A phenylalanine sits in a loop near the end of this target sequence, the last of three aromatic residues in a row. It belongs to a leucine-rich repeat protein from Flavobacterium psychrophilum, and the site around it also includes a short strand and several polar loop residues. Here an 89-residue minibinder is set against that site. All the structures and binding effects below come from computation, so none should be taken as an experimental result.

The target, possibly one domain of the full protein: MKKLLFLILIPFLGIAQDFTANRINYTITSSTAPFTVKVARNANFTGAAEIPETVAYNSENYAVTAIGESAFEHCNNLTSVTIPNSVTTIGDYFFSDCTG

The starting binder: SRRQREALAELARLREMVRAGRGMEPIVVPSRKLAPLSMRLQEILGRFFNRMLQIDARARARGVTGAPDERTRAELEQAVDDAEREVAQ

Modelled complex:
């Protein structure tokens, strides 16, 4: 009973998949064409975060279209974030509290 | 305040990039300089960066490449003006 109710309360049957490529965490936002990801939360990222326009995962190229909420929050050693032209949306607090 | 001046300095830098026709290049957020700002100032700048990205995306959808057209430049400058006003409040 509770398992069935829990499944009914999830409005999408899509499974959010997280992966890491070149030190940056991503969440898949579309697993069918057009394939897209958002930058997920990255704890303790150091130096310059150079976000690519595309990232490869499981033999598929995903366009990086968004930067998620709190993506680089609390990153003491983050110096800069380069946002590619493919990104159209940035979540709240994506670099907030990046102090030592 | 010093924090307000740092926020205004970043906006002034972005305005100069817009005026130089570079408003549609990848945005580099200098997080080390901006991280000491208050939460309010960071939220103002975050909304401003979102607005810039949307303006750039709409221009690309209209076929604008390289340098921004007059409409895009005007929209970007308005975005800077609005952010400066919020910082000054």
């Amino acid at each position: 009973m509770k398992k069935l109710l829990f499944l009914i309360l999830i409005p999408f049957l899509g499974i959010a998949q997280d992966f890491t490529a070149n030190r940056i965490n991503y969440t898949i936002t579309s697993s069918t064409a057009p394939f897209t990801v958002k930058v997920a939360r990255n704890a303790n990222f150091t130096g310059a975060a150079e976000i690519p326009e595309t990232v490869a995962y499981n033999s598929e190229n995903y366009a990086v279209t968004a930067i998620g909420e709190s993506a680089f929050e609390h990153c003491n050693n983050l110096t800069s974030v380069t946002i590619p032209n493919s990104v159209t949306t940035i979540g709240d607090y994506f670099f907030s509290d990046c102090t030592g | 305040s010093r924090r307000q001046r740092e926020a205004l300095a970043e906006l002034a830098r972005l305005r100069e990039m817009v005026r130089a026709g570079r408003g549609m290049e990848p945005i580099v957020v200098p997080s080390r300089k901006l991280a000491p700002l208050s939460m309010r100032l960071q939220e103002i700048l975050g909304r401003f960066f979102n607005r810039m990205l949307q303006i750039d995306a709409r221009a690309r959808a209209r076929g604008v490449t390289g340098a921004p057209d007059e409409r895009t430049r005007a929209e970007l400058e308005q975005a800077v003006d609005d952010a400066e006003r919020e910082v000054a409040q």

The binder pairs its own short strand with the target's, Ile27 with target Ile83 and Val29 with target Val81, while its second and third helices meet the surrounding loops. Each mutant is compared with the reference, meaning the best design so far. Residues belong to the binder unless marked as the target's.

## Pro26 to asparagine

What does P26N do in the loop leading into the binder's strand? It is predicted to be very harmful, and the starting design remains the reference. Pro26 rests against target Asn85, whereas the mutant cannot be placed on the target with any confidence. Proline restricts backbone motion, so it may help hold the neighboring strand in position for pairing.

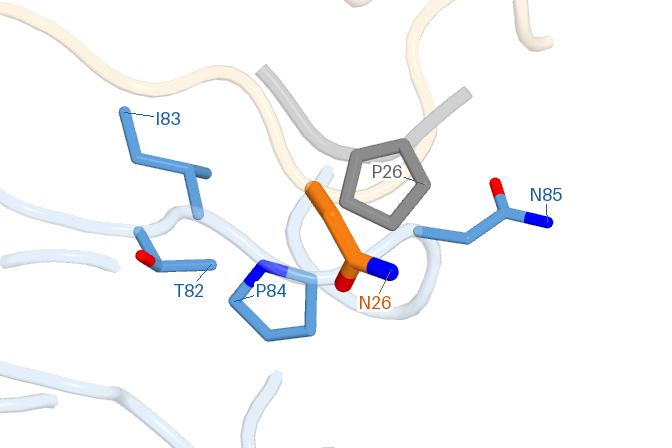
P26N near target Thr82, Ile83, Pro84 and Asn85, with the old side chain in gray, the new one in orange and target residues in blue. The close-ups each come from a single predicted structure, whose polar contacts are dashed; the description keeps to bonds found in a majority of the models.

## Ser31 to valine

How does S31V fare in the second helix? Predicted binding is much stronger, and this mutant becomes the reference. Ser31 touches target Leu78 and hydrogen-bonds to the backbone of target Leu78, Thr79 and Ser80. Valine gives up those side-chain bonds but keeps the main-chain bond to target Thr79, and it nestles among target Leu78, Ser80, Phe95 and Cys98.

Elsewhere, Val29 gains contact with target Ile83, and Glu43 lets go of target Tyr93. The likely lesson is that filling this largely nonpolar niche is worth more than serine's hydrogen bonds, which must compete with water.

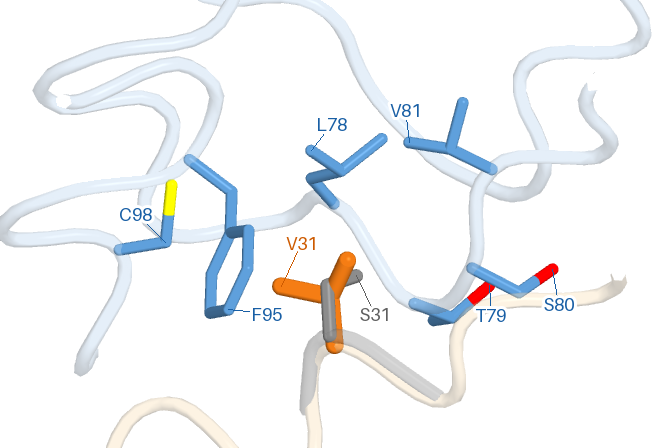
S31V among target Leu78, Thr79, Ser80, Val81, Phe95 and Cys98.

## Pro36 to threonine

What follows from P36T, in the loop between the second and third helices? Predicted binding is much weaker, so proline stays. Pro36 only grazes target Thr99, and threonine makes no lasting contact, while Ala57 gains one with target Thr88. These small shifts do not explain so large a loss.

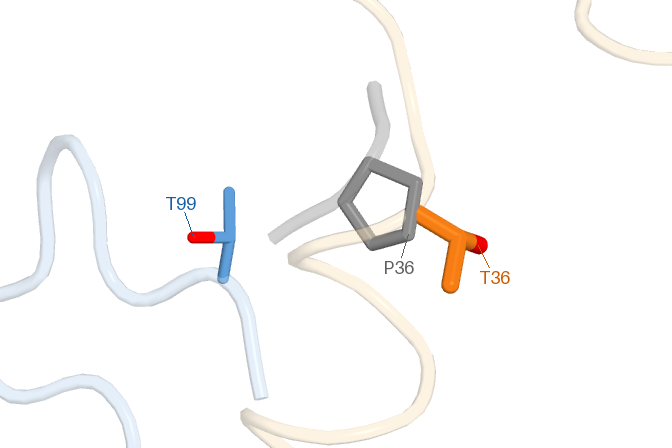
P36T beside target Thr99.

## Asp56 to lysine

What happens when D56K reverses a charge on the third helix? The edit is predicted to be very helpful and joins S31V in the reference. Asp56 has no stable partner on the target, but lysine hydrogen-bonds to target Asn85, and the backbone of Met24 now bonds to that residue too. Lysine is longer than aspartate and can donate hydrogen bonds, which plausibly lets it engage a polar loop that aspartate could not.

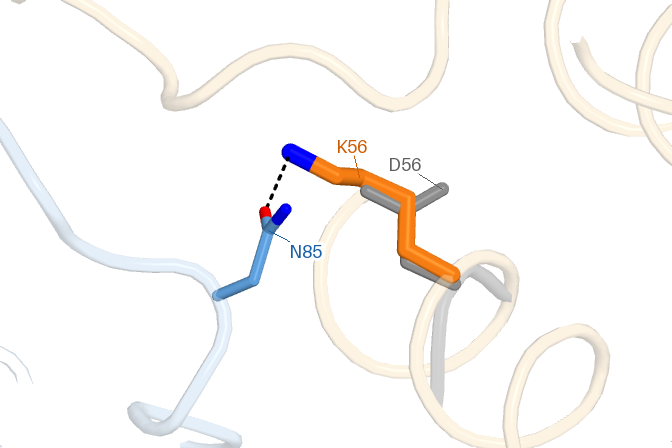
D56K beside target Asn85.

## Met39 to arginine

Does M39R, early in the third helix, make a difference? It is predicted to be harmless but no help, and the reference keeps methionine. Met39 lies against target Tyr93, while arginine finds no regular partner. That contact apparently contributes little.

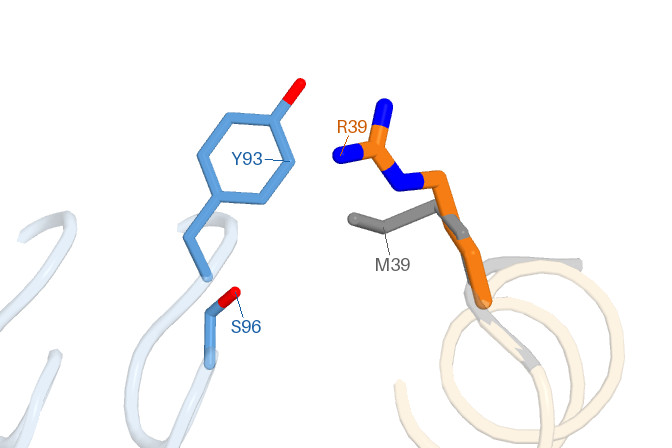
M39R with target Tyr93 and Ser96.

## Gln42 to tryptophan

How does the third helix take the large aromatic ring of Q42W? Predicted binding is weaker, and the edit is dropped. Both side chains lean on target Phe95. With tryptophan, Ala35 gains contact with target Thr99, but Val29 loses target Phe94, Leu34 loses target Phe95 and Pro36 loses target Thr99. The bulky ring seems to disturb its neighbors' packing.

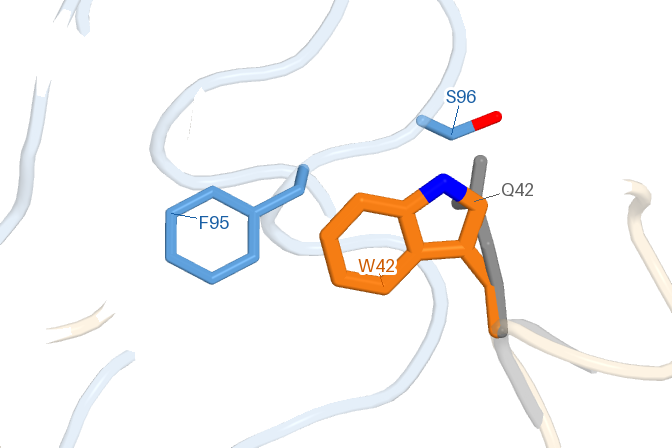
Q42W with target Phe95 and Ser96.

## Asn50 to glutamate

What comes of N50E, midway along the third helix? It is predicted to be helpful, and the reference now carries S31V+D56K+N50E. Like asparagine, glutamate touches target Ile90 and hydrogen-bonds to its backbone, but it also reaches target Thr89.

Glu43 returns to target Tyr93, touching it and bonding to its backbone, though this puts it near the like charge of target Asp92. Leu53 loses contact with target Thr88. Glutamate's extra length at position 50 may give a better fit along this loop while preserving the backbone bond.

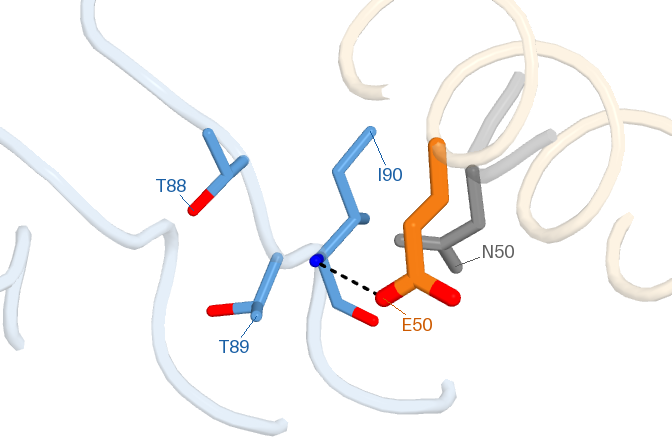
N50E alongside target Thr88, Thr89 and Ile90.

## Leu53 to phenylalanine

What about L53F, a turn farther along the helix? This edit is predicted to be very harmful, so leucine remains. Leu53 fits against target Ile83, Val87 and Ile90. Phenylalanine keeps the isoleucines but loses the valine, and Glu43 moves away from target Asp92 and Tyr93. Both side chains are hydrophobic, so shape is the probable issue: a branched chain may suit this aliphatic patch better than a broad, flat ring.

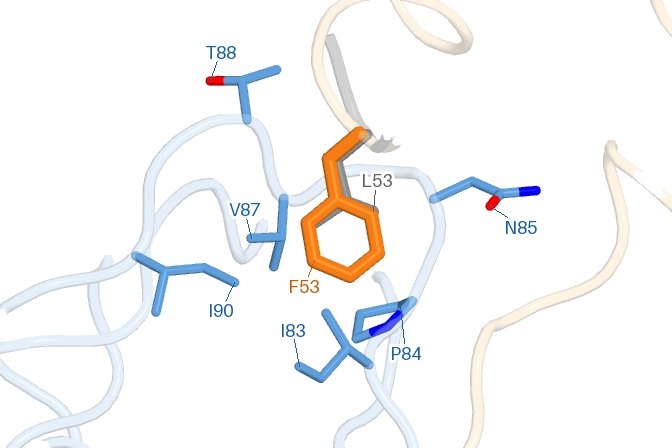
L53F facing target Ile83, Val87, Ile90 and nearby loop residues.

## Met39 to leucine

How does M39L, a swap between nonpolar residues, compare? Predicted binding is about the same, and the reference stands. Leucine lies against target Tyr93 just as methionine does. Together with the arginine mutant, this suggests that position 39 is tolerant whether or not the contact survives.

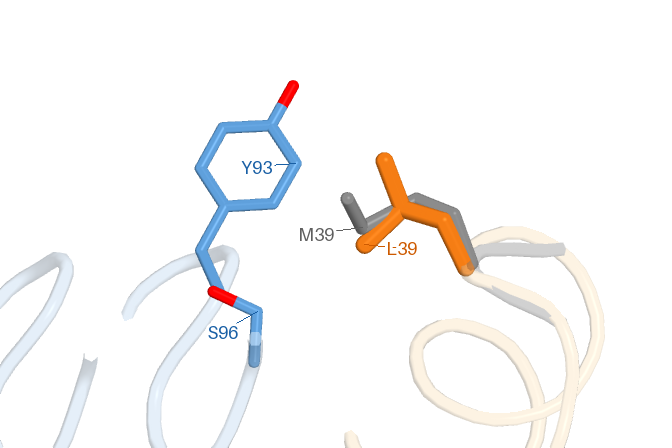
M39L with target Tyr93 and Ser96.

## Pro36 to histidine

What does P36H do to the loop between the helices? It is predicted to be harmless, with no gain to carry forward. In the current reference Pro36 rests on target Thr99, which histidine only brushes. Proline therefore appears replaceable here. The earlier penalty may reflect something particular to threonine, such as branching close to the backbone, or the different reference in which it was tried.

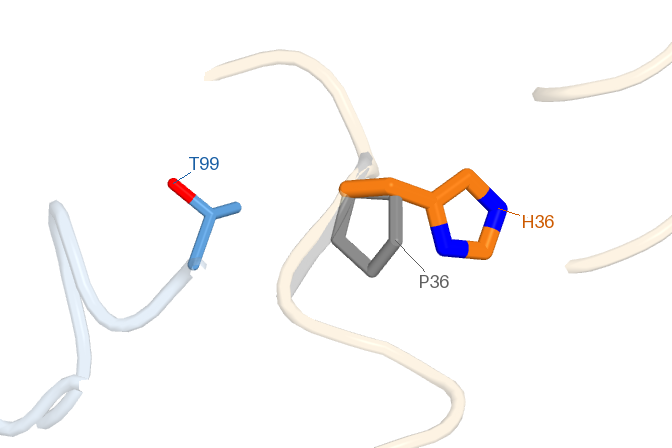
P36H beside target Thr99.

## Arg32 to valine

Does it matter that R32V removes a charge from the second helix? Predicted binding hardly moves, and arginine is retained. Either residue touches target Thr79 and forms a main-chain hydrogen bond with it, while in the mutant Val31 trades packing against target Phe95 for target Thr79. Position 32 probably contributes mostly through its backbone, which valine supplies equally well.

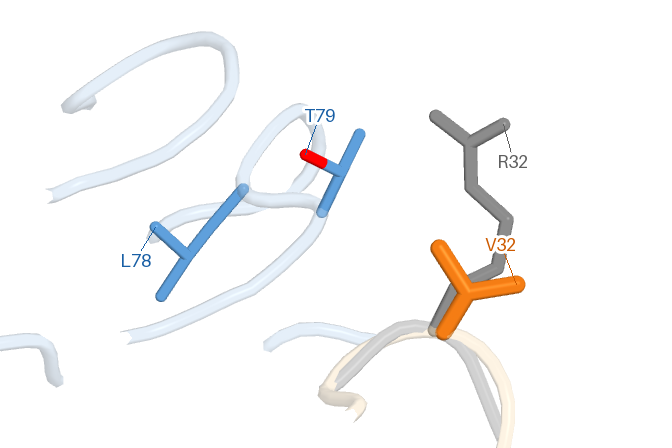
R32V next to target Leu78 and Thr79.

## Pro30 to asparagine

How does the end of the binder's strand respond to P30N? The edit is predicted to be neutral and is not kept. Both residues merely skim target Thr79. Next door, Val31 settles against target Thr79 and loses target Phe95 and Cys98, which suggests that its benefit does not hang on those particular contacts.

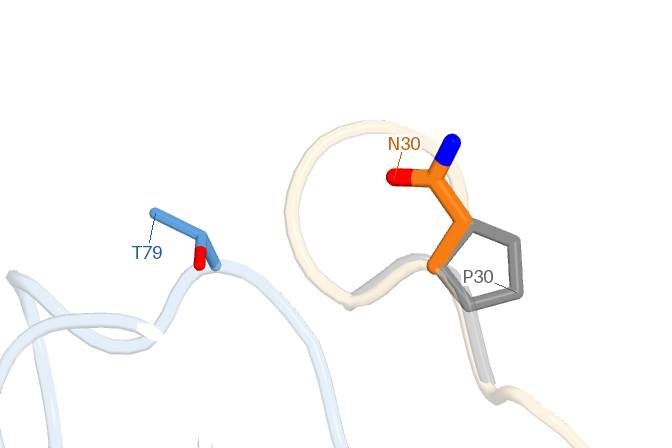
P30N near target Thr79.

## Glu25 to aspartate

What is the effect of E25D, which shortens an acidic side chain in the loop before the strand? Predicted binding is essentially unchanged, so glutamate stays. Each residue has only a fleeting contact with target Asn85, leaving little for side-chain length to influence.

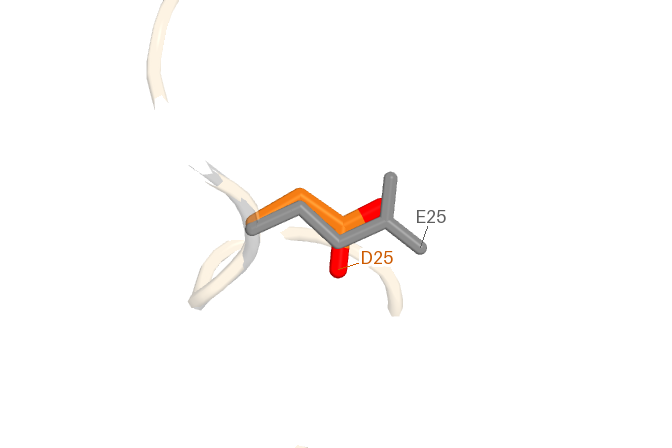
E25D, with no target residue close enough to be drawn.

## Gln42 to tryptophan, with Glu50

How does Q42W fare now that the reference includes N50E? It is again predicted to be harmful and is set aside. Tryptophan still meets target Phe95, and Val29 shifts from target Phe94 to Phe95, but Val31 loses target Cys98 and Leu34 loses target Phe95. In both backgrounds Val29 and Leu34 lose the same aromatic partners, which strengthens the case for crowding.

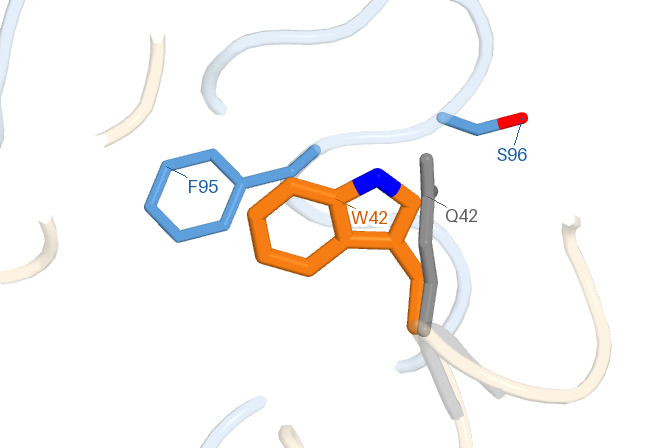
Q42W in the Glu50 background, with target Phe95 and Ser96.

## Gly23 to alanine

Does the methyl group added by G23A count for anything? It is predicted to be harmless, and the reference is unchanged. Neither residue keeps up a contact with the target, and the loop before the strand seems to accept the small loss of flexibility.

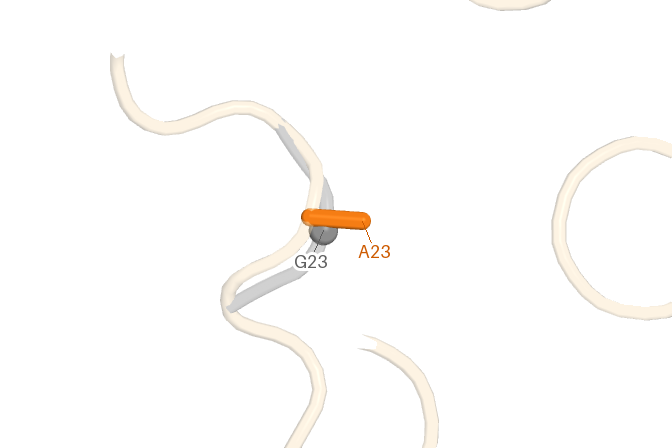
G23A, with no target residue near enough to appear.

## Glu43 to arginine

What does the charge reversal E43R bring to the third helix? Predicted binding stays level, and glutamate is kept. Glu43 touches target Tyr93 and bonds to its backbone, but sits near the negative charge of target Asp92. Arginine removes that repulsion without forming a salt bridge or any other lasting contact. The relief and the loss may cancel, or both may simply be small.

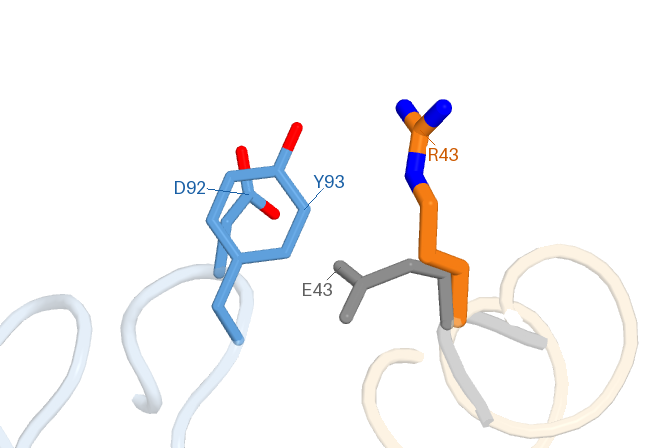
E43R with target Asp92 and Tyr93.

## Glu25 to asparagine

What if E25N takes away this loop residue's charge? The predicted effect is negligible, so the edit is left out. Asparagine brushes target Asn85 as lightly as glutamate does. Among the residues tried at position 25, neither length nor charge appears to matter.

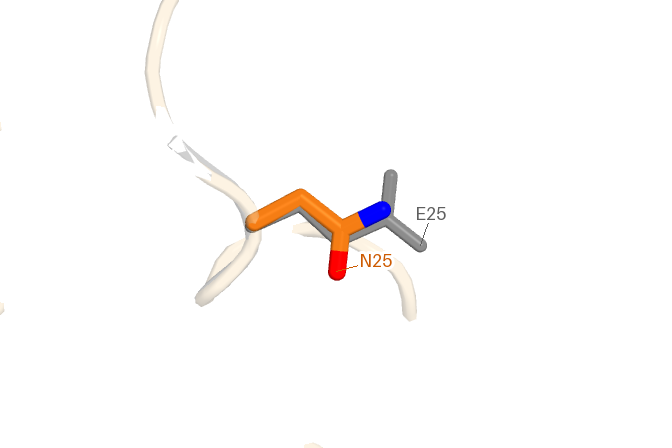
E25N, with no target residue within drawing distance.

## Ala61 to arginine

How does A61R play out, late in the third helix? It is predicted to be harmless without being helpful, and alanine stays. Neither side chain holds a contact with the target, so even arginine's reach seems to add nothing from here.

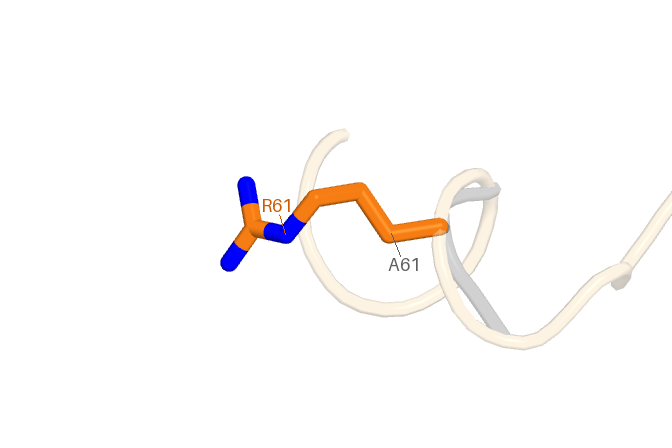
A61R, with no target residue close enough to show.

## The best design and what the target wants

The best design overall is S31V+N50E+D56K. Its predicted binding is much stronger than that of the starting binder, and its interface is modelled with confidence.

Its sequence: SRRQREALAELARLREMVRAGRGMEPIVVPVRKLAPLSMRLQEILGRFFERMLQIKARARARGVTGAPDERTRAELEQAVDDAEREVAQ

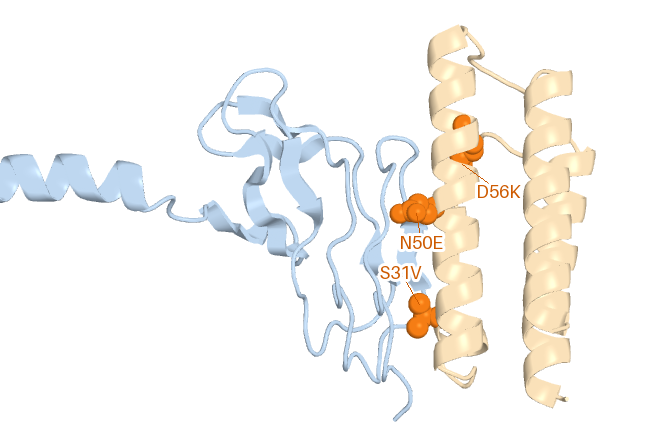
The whole complex, with the target in pale blue, the binder in pale orange and the side chains changed by S31V+N50E+D56K as orange spheres.

The predictions favor a binder built on backbone pairing, with Ile27 and Val29 bonded to target Ile83 and Val81, and positions 31 and 32 bonded to target Thr79. Around that pairing they favor compact, branched hydrophobic side chains: valine at 31, in the niche by target Leu78, and leucine at 53, against target Ile83, Val87 and Ile90. Along the target's loop they favor long polar side chains, with glutamate at 50 reaching the backbone of target Ile90 and lysine at 56 reaching target Asn85.

Positions 23, 25, 30, 32, 39, 43 and 61 accept the substitutions tried with little predicted effect. The loops still call for care, since the predictions strongly prefer proline to asparagine at 26 and to threonine at 36, although histidine is tolerated at 36. They also argue against tryptophan at 42 and phenylalanine at 53, where a larger aromatic side chain comes at the expense of packing already in place.